The target is a DUF551 domain-containing protein from Enterobacteriaceae, possibly just one domain of it: MLAAAPHDTPALNSVQSVVTVSDAWIPVSERMPIPGVDVLVAKEFFGPGDWRRKVGHVRHEDSGWNIYGASWAPTHWMPLPAAPQEVKGE

The starting binder is an antibody Fv: VH: QVKLVQSGAEVKKPGASVKVSCKASGYTFTKYLIAWVRQAPGQGLEWIGEIHPKYGVTNYAQKFQGRATMTADTSTSTVYMELSSLRSEDTAVYYCAREDIKDNPFAVWGQGTTVTVSS VL: DIQMTQSPSSLSASVGDRVTITCQASQDIIGRLNWYQQKPGKAPKLLIYYANKLESGVPSRFSGSGSGTDYTFTISSLQPEDIATYYCQQGQGRSFTFGGGTKVEIK

The two are predicted to dock like this:
């Protein structure tokens, strides 16, 4: 009986579509994100471990944060993960 | 001093596309977002979207997503807005405006470009 | 998108009257609200930004106030040259939506 082994479709032979996401928060003093691109933002308020996190973007190269639902300026940011992979509407 | 000068009036048929230009002068073009706002005859102001000229990052109002395309040419300090699949409801004056760095108001506006869509 | 409800859509007032125009946002815009004046055939002109800051060169009879979702624009003493349509605009969301406008006339 010919056992056609399922050919291994190389799951990784296509260029990886998953954005490499850093697990490290980036201080705004070290590097700012590209303006207009939404990122995760964070600021520690007055209690140890009171890190508040939201989504926002910088509007200009050196200032002008818009945080959705907040007016504070973040101290740290990191890239958002890629959007869910389902692109076809049904 | 700071100035935005737009291209001239356009007359288009339904289904066509139009591309309006906005040439900036008197400031560092790459530091400021440019927005596009339109106004149909007798109607209010409608925000279409924005572009960051240095990075090419765009953001469109949901209504225009898929029909509006904004680009920038830093060598000529010019922003373009293209609107496709035109309908009679797209008849309007189209403005470009520069977003101020502080608090994001539009203090500088182009003179407007009239686009007429008629059969 | 954040909806902006502007009231009234039109009004008539006498020279010297106090005129009040309101805008209500569908969600908190944290003071990121601008006011524009537009005269026929002209581009809009910025008067007030960030709820209550007067743009340079704008007469002090124009003012703004409010917070959260509720904002007010005031002309303390209406002048003949203030005949125009006035628009609010929010700058908090991804789309910077405008109110529907208020046409101001002298009776």
């Amino acid at each position: 009986m010919l056992a056609a082994a399922p050919h291994d479709t190389p799951a990784l032979n296509s260029v990886q579509s998953v954005v490499t996401v850093s697990d490290a928060w980036i201080p705004v003093s070290e590097r700012m994100p590209i303006p207009g691109v939404d990122v995760l933002v964070a600021k520690e308020f007055f209690g140890p471990g009171d890190w508040r996190r939201k989504v926002g973007h910088v509007r200009h190269e050196d200032s002008g944060w818009n945080i959705y639902g907040a007016s504070w300026a973040p101290t740290h940011w990191m890239p958002l993960p890629a959007a869910p992979q389902e692109v076809k509407g049904e | 001093q700071v100035k935005l000068v737009q291209s001239g009036a356009e007359v288009k048929k339904p289904g066509a596309s139009v591309k309006v230009s906005c040439k900036a002068s008197g400031y560092t073009f790459t530091k400021y977002l440019i927005a596009w706002v339109r106004q149909a005859p007798g109607q209010g102001l409608e925000w279409i979207g924005e572009i960051h000229p240095k990075y090419g990052v765009t953001n469109y109002a949901q209504k225009f997503q898929g029909r509006a395309t904004m680009t920038a040419d830093t060598s000529t300090s010019t922003v373009y807005m293209e609107l496709s699949s035109l309908r009679s409801e797209d008849t309007a004056v189209y403005y470009c405006a520069r977003e101020d760095i502080k608090d994001n108001p539009f203090a500088v506006w182009g003179q407007g470009t009239t686009v007429t869509v008629s059969s | 998108d954040i909806q902006m409800t502007q009231s009234p859509s039109s009004l008539s007032a006498s020279v010297g009257d106090r005129v009040t125009i309101t805008c209500q946002a569908s969600q908190d815009i944290i003071g990121r609200l601008n006011w524009y004046q537009q005269k026929p055939g002209k581009a809009p002109k910025l008067l007030i930004y960030y709820a209550n800051k007067l743009e340079s060169g704008v007469p002090s009879r124009f003012s703004g106030s409010g917070s959260g979702t509720d904002y007010t624009f005031t002309i303390s003493s209406l002048q003949p040259e203030d005949i125009a349509t006035y628009y609010c605009q929010q700058g908090q969301g991804r789309s910077f939506t405008f109110g529907g406008g208020t046409k101001v006339e002298i009776k």

The site is mostly loops, spanning Ile34 to Asp38 and much of His57 to Ser71. Binder residues carry H: for the heavy chain or L: for the light, and target residues have no prefix. Numbering is sequential along each chain, not by an antibody scheme. All structures and binding effects here are predictions; none were measured.

What happens with H:histidine 52 to glutamine in CDR-H2 and L:phenylalanine 96 to glutamate in CDR-L3? Predicted affinity decreases sharply from the start. The original rings rest against Pro35 and Arg59, respectively. Losing that packing may matter, but this candidate cannot be placed reliably.

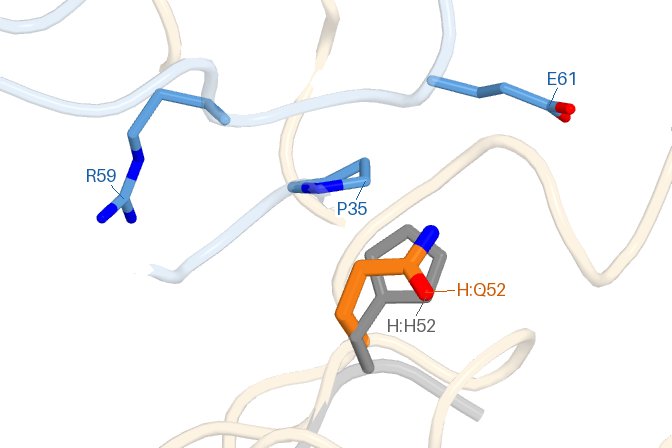
H:histidine 52 (gray) to glutamine (orange), with target Pro35, Arg59 and Glu61 (blue). In every panel, a dashed line is a polar contact in that particular model; the description keeps to bonds found in a majority of the models.

What about H:glutamate 50 to valine in CDR-H2 with L:glycine 91 to arginine in CDR-L3? The pair is predicted to weaken binding greatly. Valine cannot keep the salt bridge to Arg59, and arginine adds bulk where the glycine backbone hydrogen-bonds to Asn66. The new contacts are uncertain.

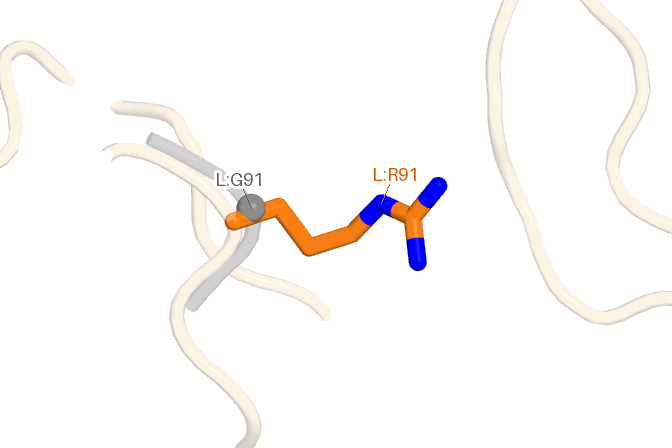
L:glycine 91 to arginine, laid onto the earlier pose, with no target residue near enough to draw.

How do H:asparagine 104 to glycine in CDR-H3 and L:arginine 32 to asparagine in CDR-L1 fare? They are expected to reduce affinity. Both original residues hydrogen-bond to Asn66, and the arginine also reaches the Trp65 backbone. Smaller residues may fall short, though no dependable pose confirms this.

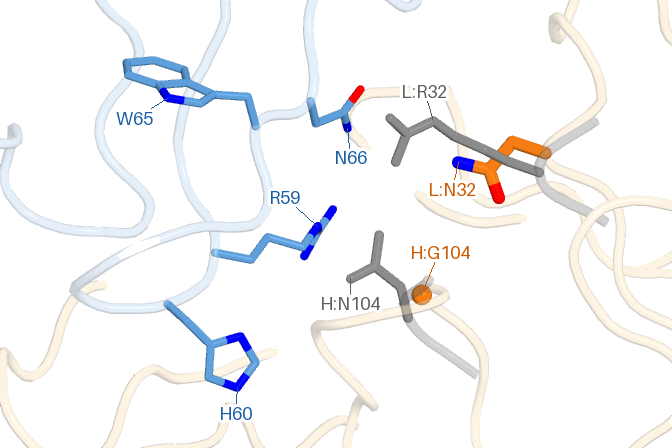
L:arginine 32 to asparagine and H:asparagine 104 to glycine, with Trp65 and Asn66.

What follows from H:leucine 33 to tryptophan in CDR-H1 and H:aspartate 100 to asparagine in CDR-H3? The modelled interface improves, and this candidate becomes the running best. Leucine meets only Arg59, whereas the broad indole also covers Pro35 and Gly36, and H:Trp33 hydrogen-bonds to the Arg59 backbone. Either residue at H:100 only grazes His60, so tryptophan is the likelier cause, though it is not tested alone.

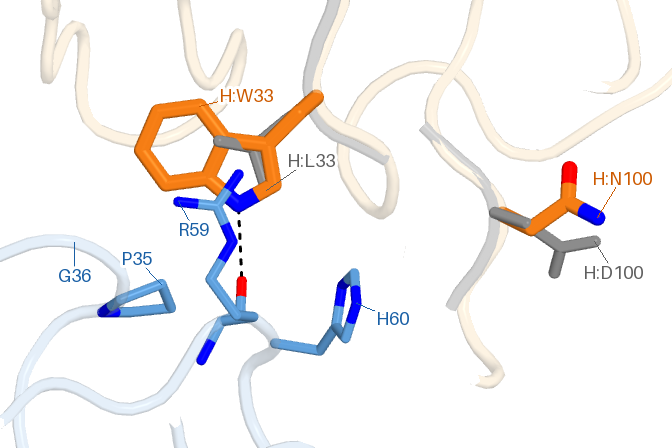
H:leucine 33 to tryptophan and H:aspartate 100 to asparagine, with Pro35, Gly36, Arg59 and His60.

What do H:glutamate 50 to asparagine and, in CDR-H3, H:isoleucine 101 to arginine do? Predicted affinity holds about level, so neither is kept. H:Asn50 gives up the Arg59 salt bridge, while H:Arg101 retains the His60 contacts and pairs with Asp62. One charge pair may offset the other.

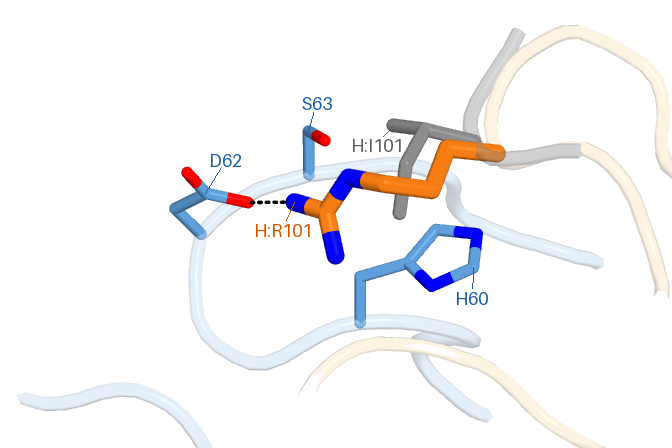
H:isoleucine 101 to arginine, with His60, Asp62 and Ser63.

And H:tyrosine 55 to arginine in CDR-H2, with L:phenylalanine 96 to glycine? These are predicted to be harmless, but are not adopted. Arginine stays against Ile34, loses Pro35 and forms a salt bridge with Glu61. Glycine abandons Arg59, perhaps balanced by new packing elsewhere against Val37, His57 and Tyr68.

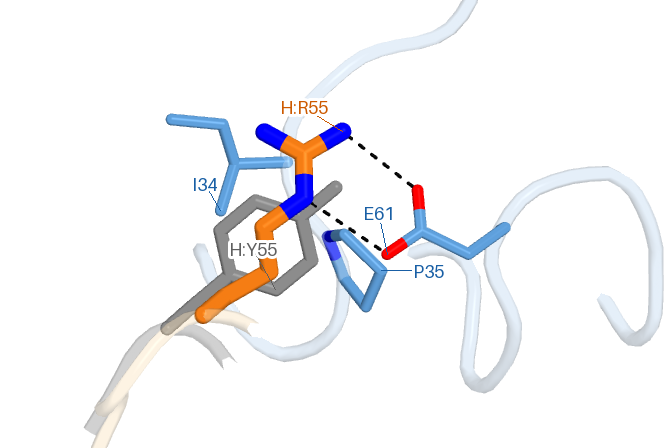
H:tyrosine 55 to arginine, with Ile34, Pro35 and Glu61.

What comes of H:asparagine 104 to lysine and, in CDR-L3, L:arginine 94 to alanine? The modelled interface deteriorates. Lysine drops the hydrogen bond that H:Asn104 makes to His60 in the running best. Alanine, short and uncharged, loses both the Asp38 salt bridge and the bond to the Gly36 backbone. Either substitution could be responsible.

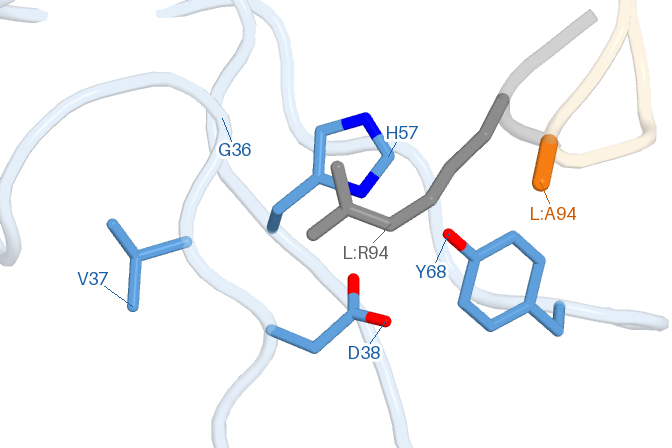
L:arginine 94 to alanine, with Gly36, Asp38, His57 and Tyr68.

How does the binder take H:tryptophan 33 to glutamine with H:isoleucine 101 to threonine? Predicted affinity decreases steeply. Glutamine still bonds to the Arg59 backbone but loses the ring's packing, suggesting that the hydrogen bond alone is insufficient. Threonine stays against His60 without the backbone hydrogen bond, which may add to the cost.

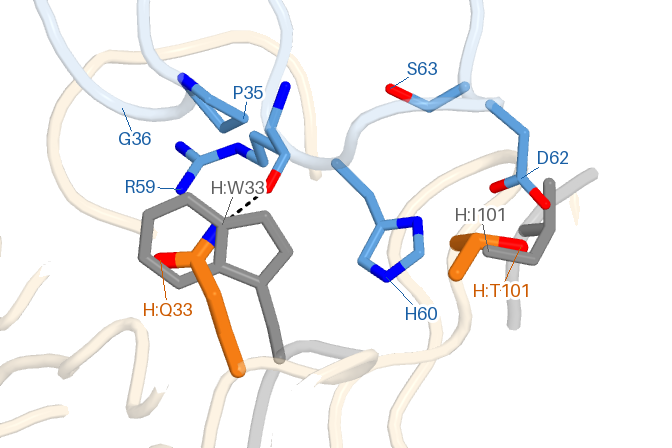
H:tryptophan 33 to glutamine and H:isoleucine 101 to threonine, with Pro35, Gly36, Arg59 and His60.

What about L:arginine 94 to histidine with L:phenylalanine 96 to glutamine? Binding is predicted to be much the same, and the running best stands. Histidine lies against Asp38 and His57 and hydrogen-bonds to Asp38 and Tyr68, plausibly replacing the salt bridge as alanine cannot. Glutamine only brushes Arg59.

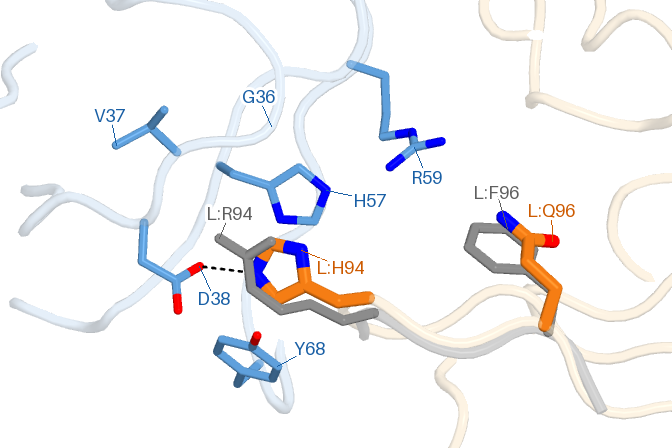
L:arginine 94 to histidine and L:phenylalanine 96 to glutamine, with Asp38, His57, Arg59 and Tyr68.

How do H:tyrosine 55 to histidine and H:valine 57 to tyrosine, both in CDR-H2, compare with the running best? They are predicted to be harmful. Histidine keeps Ile34, Pro35 and the Glu61 hydrogen bond but no longer packs against Glu61. H:Tyr57 covers Val37 as well as Gly36. These modest changes do not clearly explain the result.

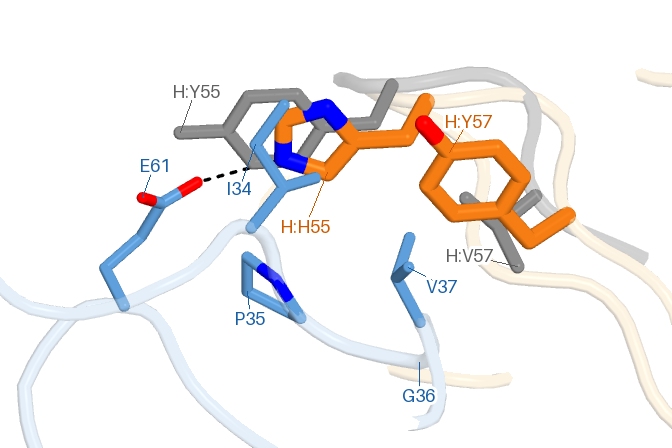
H:tyrosine 55 to histidine and H:valine 57 to tyrosine, with Ile34 to Val37 and Glu61.

What is the effect of H:tyrosine 55 to glycine with L:glycine 91 to serine? This candidate is expected to bind more weakly. Without a side chain, H:55 lets go of Ile34, Pro35 and Glu61, a plausible cause. Serine also loses the backbone bond to Asn66, although neighboring L:Gln92 gains one.

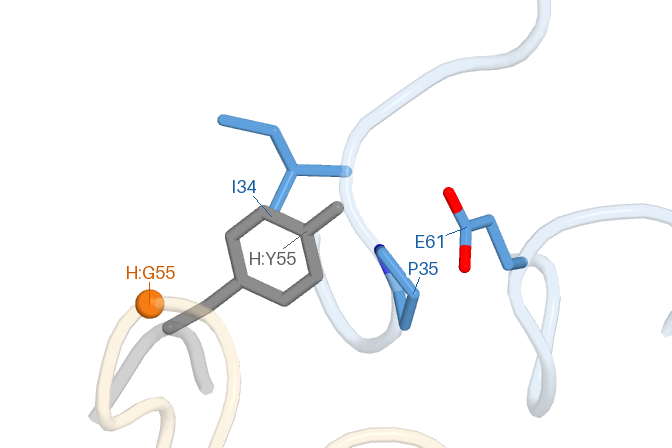
H:tyrosine 55 to glycine, with Ile34, Pro35 and Glu61.

Where do H:isoleucine 101 to leucine and L:glycine 91 to aspartate lead? Predicted affinity is essentially unchanged, and neither is carried forward. Leucine preserves the packing and backbone bond to His60, and aspartate preserves the backbone bond to Asn66. Main-chain bonds can tolerate a new side chain if the loop keeps its shape.

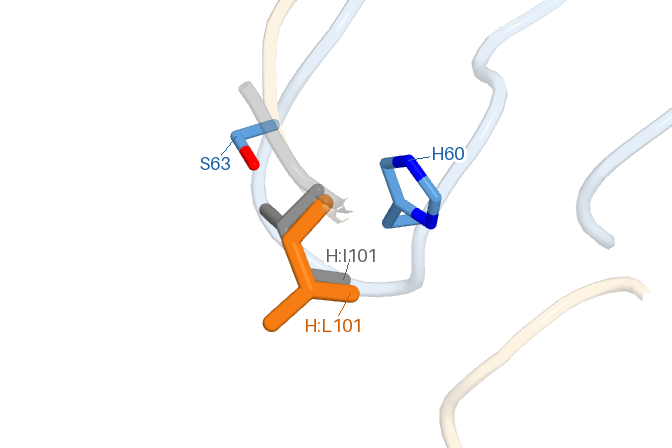
H:isoleucine 101 to leucine, with His60 and Ser63.

What happens with H:phenylalanine 106 to tyrosine in CDR-H3 and L:isoleucine 30 to methionine in CDR-L1? Together they are predicted to strengthen binding, and both join the running best. Methionine lies along Gly69, Ala70 and Ser71, as isoleucine does, and neither ring at H:106 steadily touches the target. Elsewhere, L:Arg94 gains packing against His57 while L:Arg32 loses its Asn66 hydrogen bond. The contacts leave the gain largely unexplained.

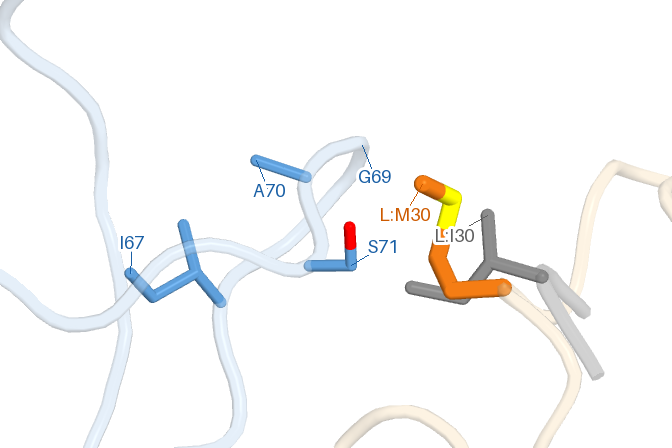
L:isoleucine 30 to methionine, with Gly69, Ala70 and Ser71.

What about H:lysine 54 to aspartate in CDR-H2 and H:glutamate 99 to leucine in CDR-H3? The pair is expected to reduce affinity. Their salt bridges, to Glu61 and Arg59 respectively, disappear. Aspartate shares the charge of Glu61 and makes no lasting contact, while leucine settles against His60. That packing seems a poor exchange for complementary charges.

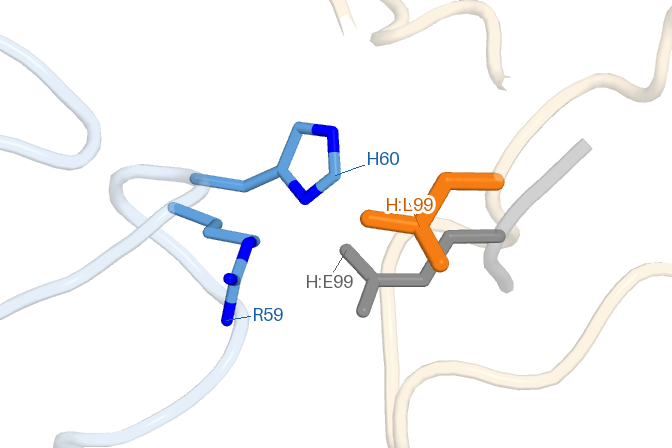
H:glutamate 99 to leucine, with Arg59 and His60.

How do L:methionine 30 to phenylalanine and, in CDR-L3, L:glycine 93 to glutamate fare? Predicted affinity increases, making this the running best. Phenylalanine covers the same Gly69 to Ser71 stretch, whose small residues may suit a flat ring. Glutamate trades glycine's backbone bond to Asn66 for packing against Tyr68 and a bond to the Gly69 backbone. L:Gln92 adds bonds to Asn66 and Ala70, so the benefit may be shared across both loops.

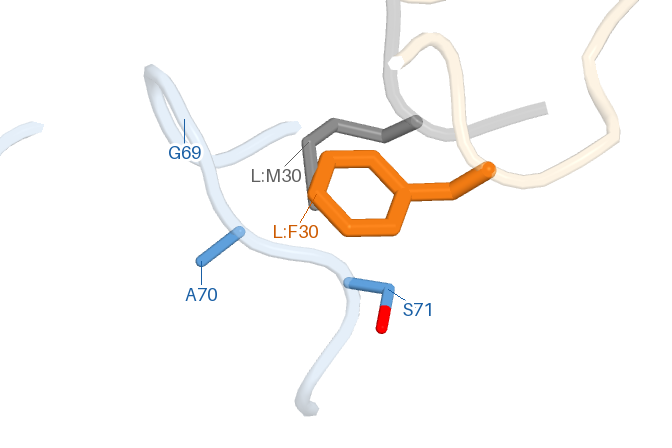
L:methionine 30 to phenylalanine, with Gly69, Ala70 and Ser71.

What follows from H:lysine 54 to arginine with L:phenylalanine 30 to leucine? They are predicted to weaken binding. Arginine keeps the Glu61 salt bridge and adds packing there, but leucine no longer reaches Ser71, and L:Gln92 loses its bond to Ala70. Reduced coverage of this target loop is the likelier explanation.

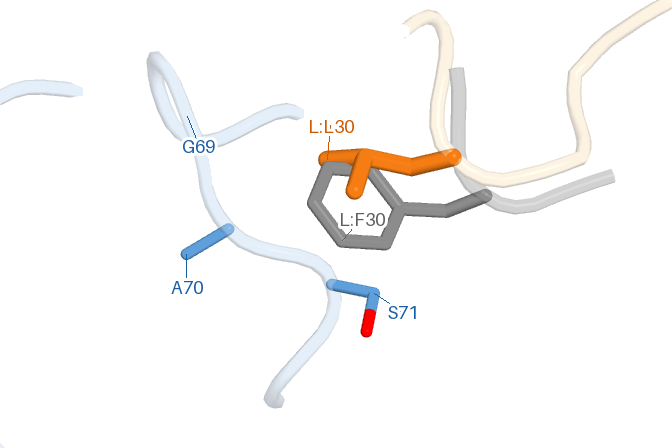
L:phenylalanine 30 to leucine, with Gly69, Ala70 and Ser71.

The best design overall carries H:Trp33, H:Asn100, H:Tyr106, L:Phe30 and L:Glu93. Its interface is confidently modelled, and its predicted binding is far stronger than at the start: VH: QVKLVQSGAEVKKPGASVKVSCKASGYTFTKYWIAWVRQAPGQGLEWIGEIHPKYGVTNYAQKFQGRATMTADTSTSTVYMELSSLRSEDTAVYYCARENIKDNPYAVWGQGTTVTVSS VL: DIQMTQSPSSLSASVGDRVTITCQASQDIFGRLNWYQQKPGKAPKLLIYYANKLESGVPSRFSGSGSGTDYTFTISSLQPEDIATYYCQQGQERSFTFGGGTKVEIK

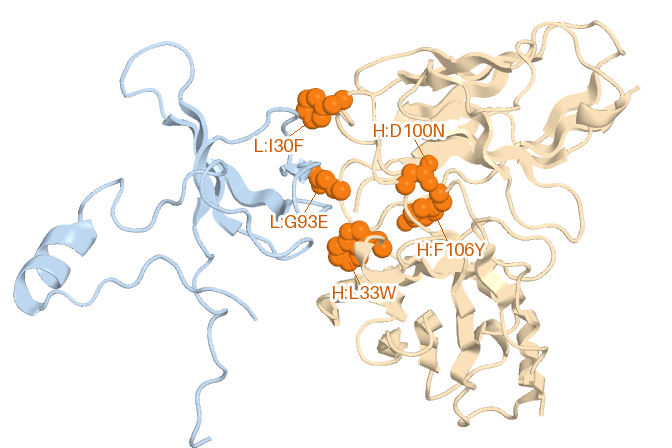
The final complex, with the target pale blue, the binder pale orange and substituted side chains as orange spheres.

Against this target, the predictions favor broad rings on the loops: tryptophan at H:33 over Pro35, Gly36 and Arg59, tyrosine at H:55 against Ile34, Pro35 and Glu61, and phenylalanine at L:30 spanning Gly69 to Ser71. They also favor matched charges, with a positive residue at H:54 for Glu61 and glutamates at H:50 and H:99 for Arg59. In the third loops, they favor isoleucine or leucine at H:101 beside His60, glutamate at L:93 beside Tyr68 and Gly69, and arginine or histidine at L:94 to engage Asp38. L:96 appears more permissive, although the candidate with glutamate there fares poorly.

The predictions argue against shrinking the rings at H:33, H:55 and L:30, or removing salt bridges and hydrogen bonds without compensation. Because every candidate pairs two substitutions, these preferences for individual positions remain inferences.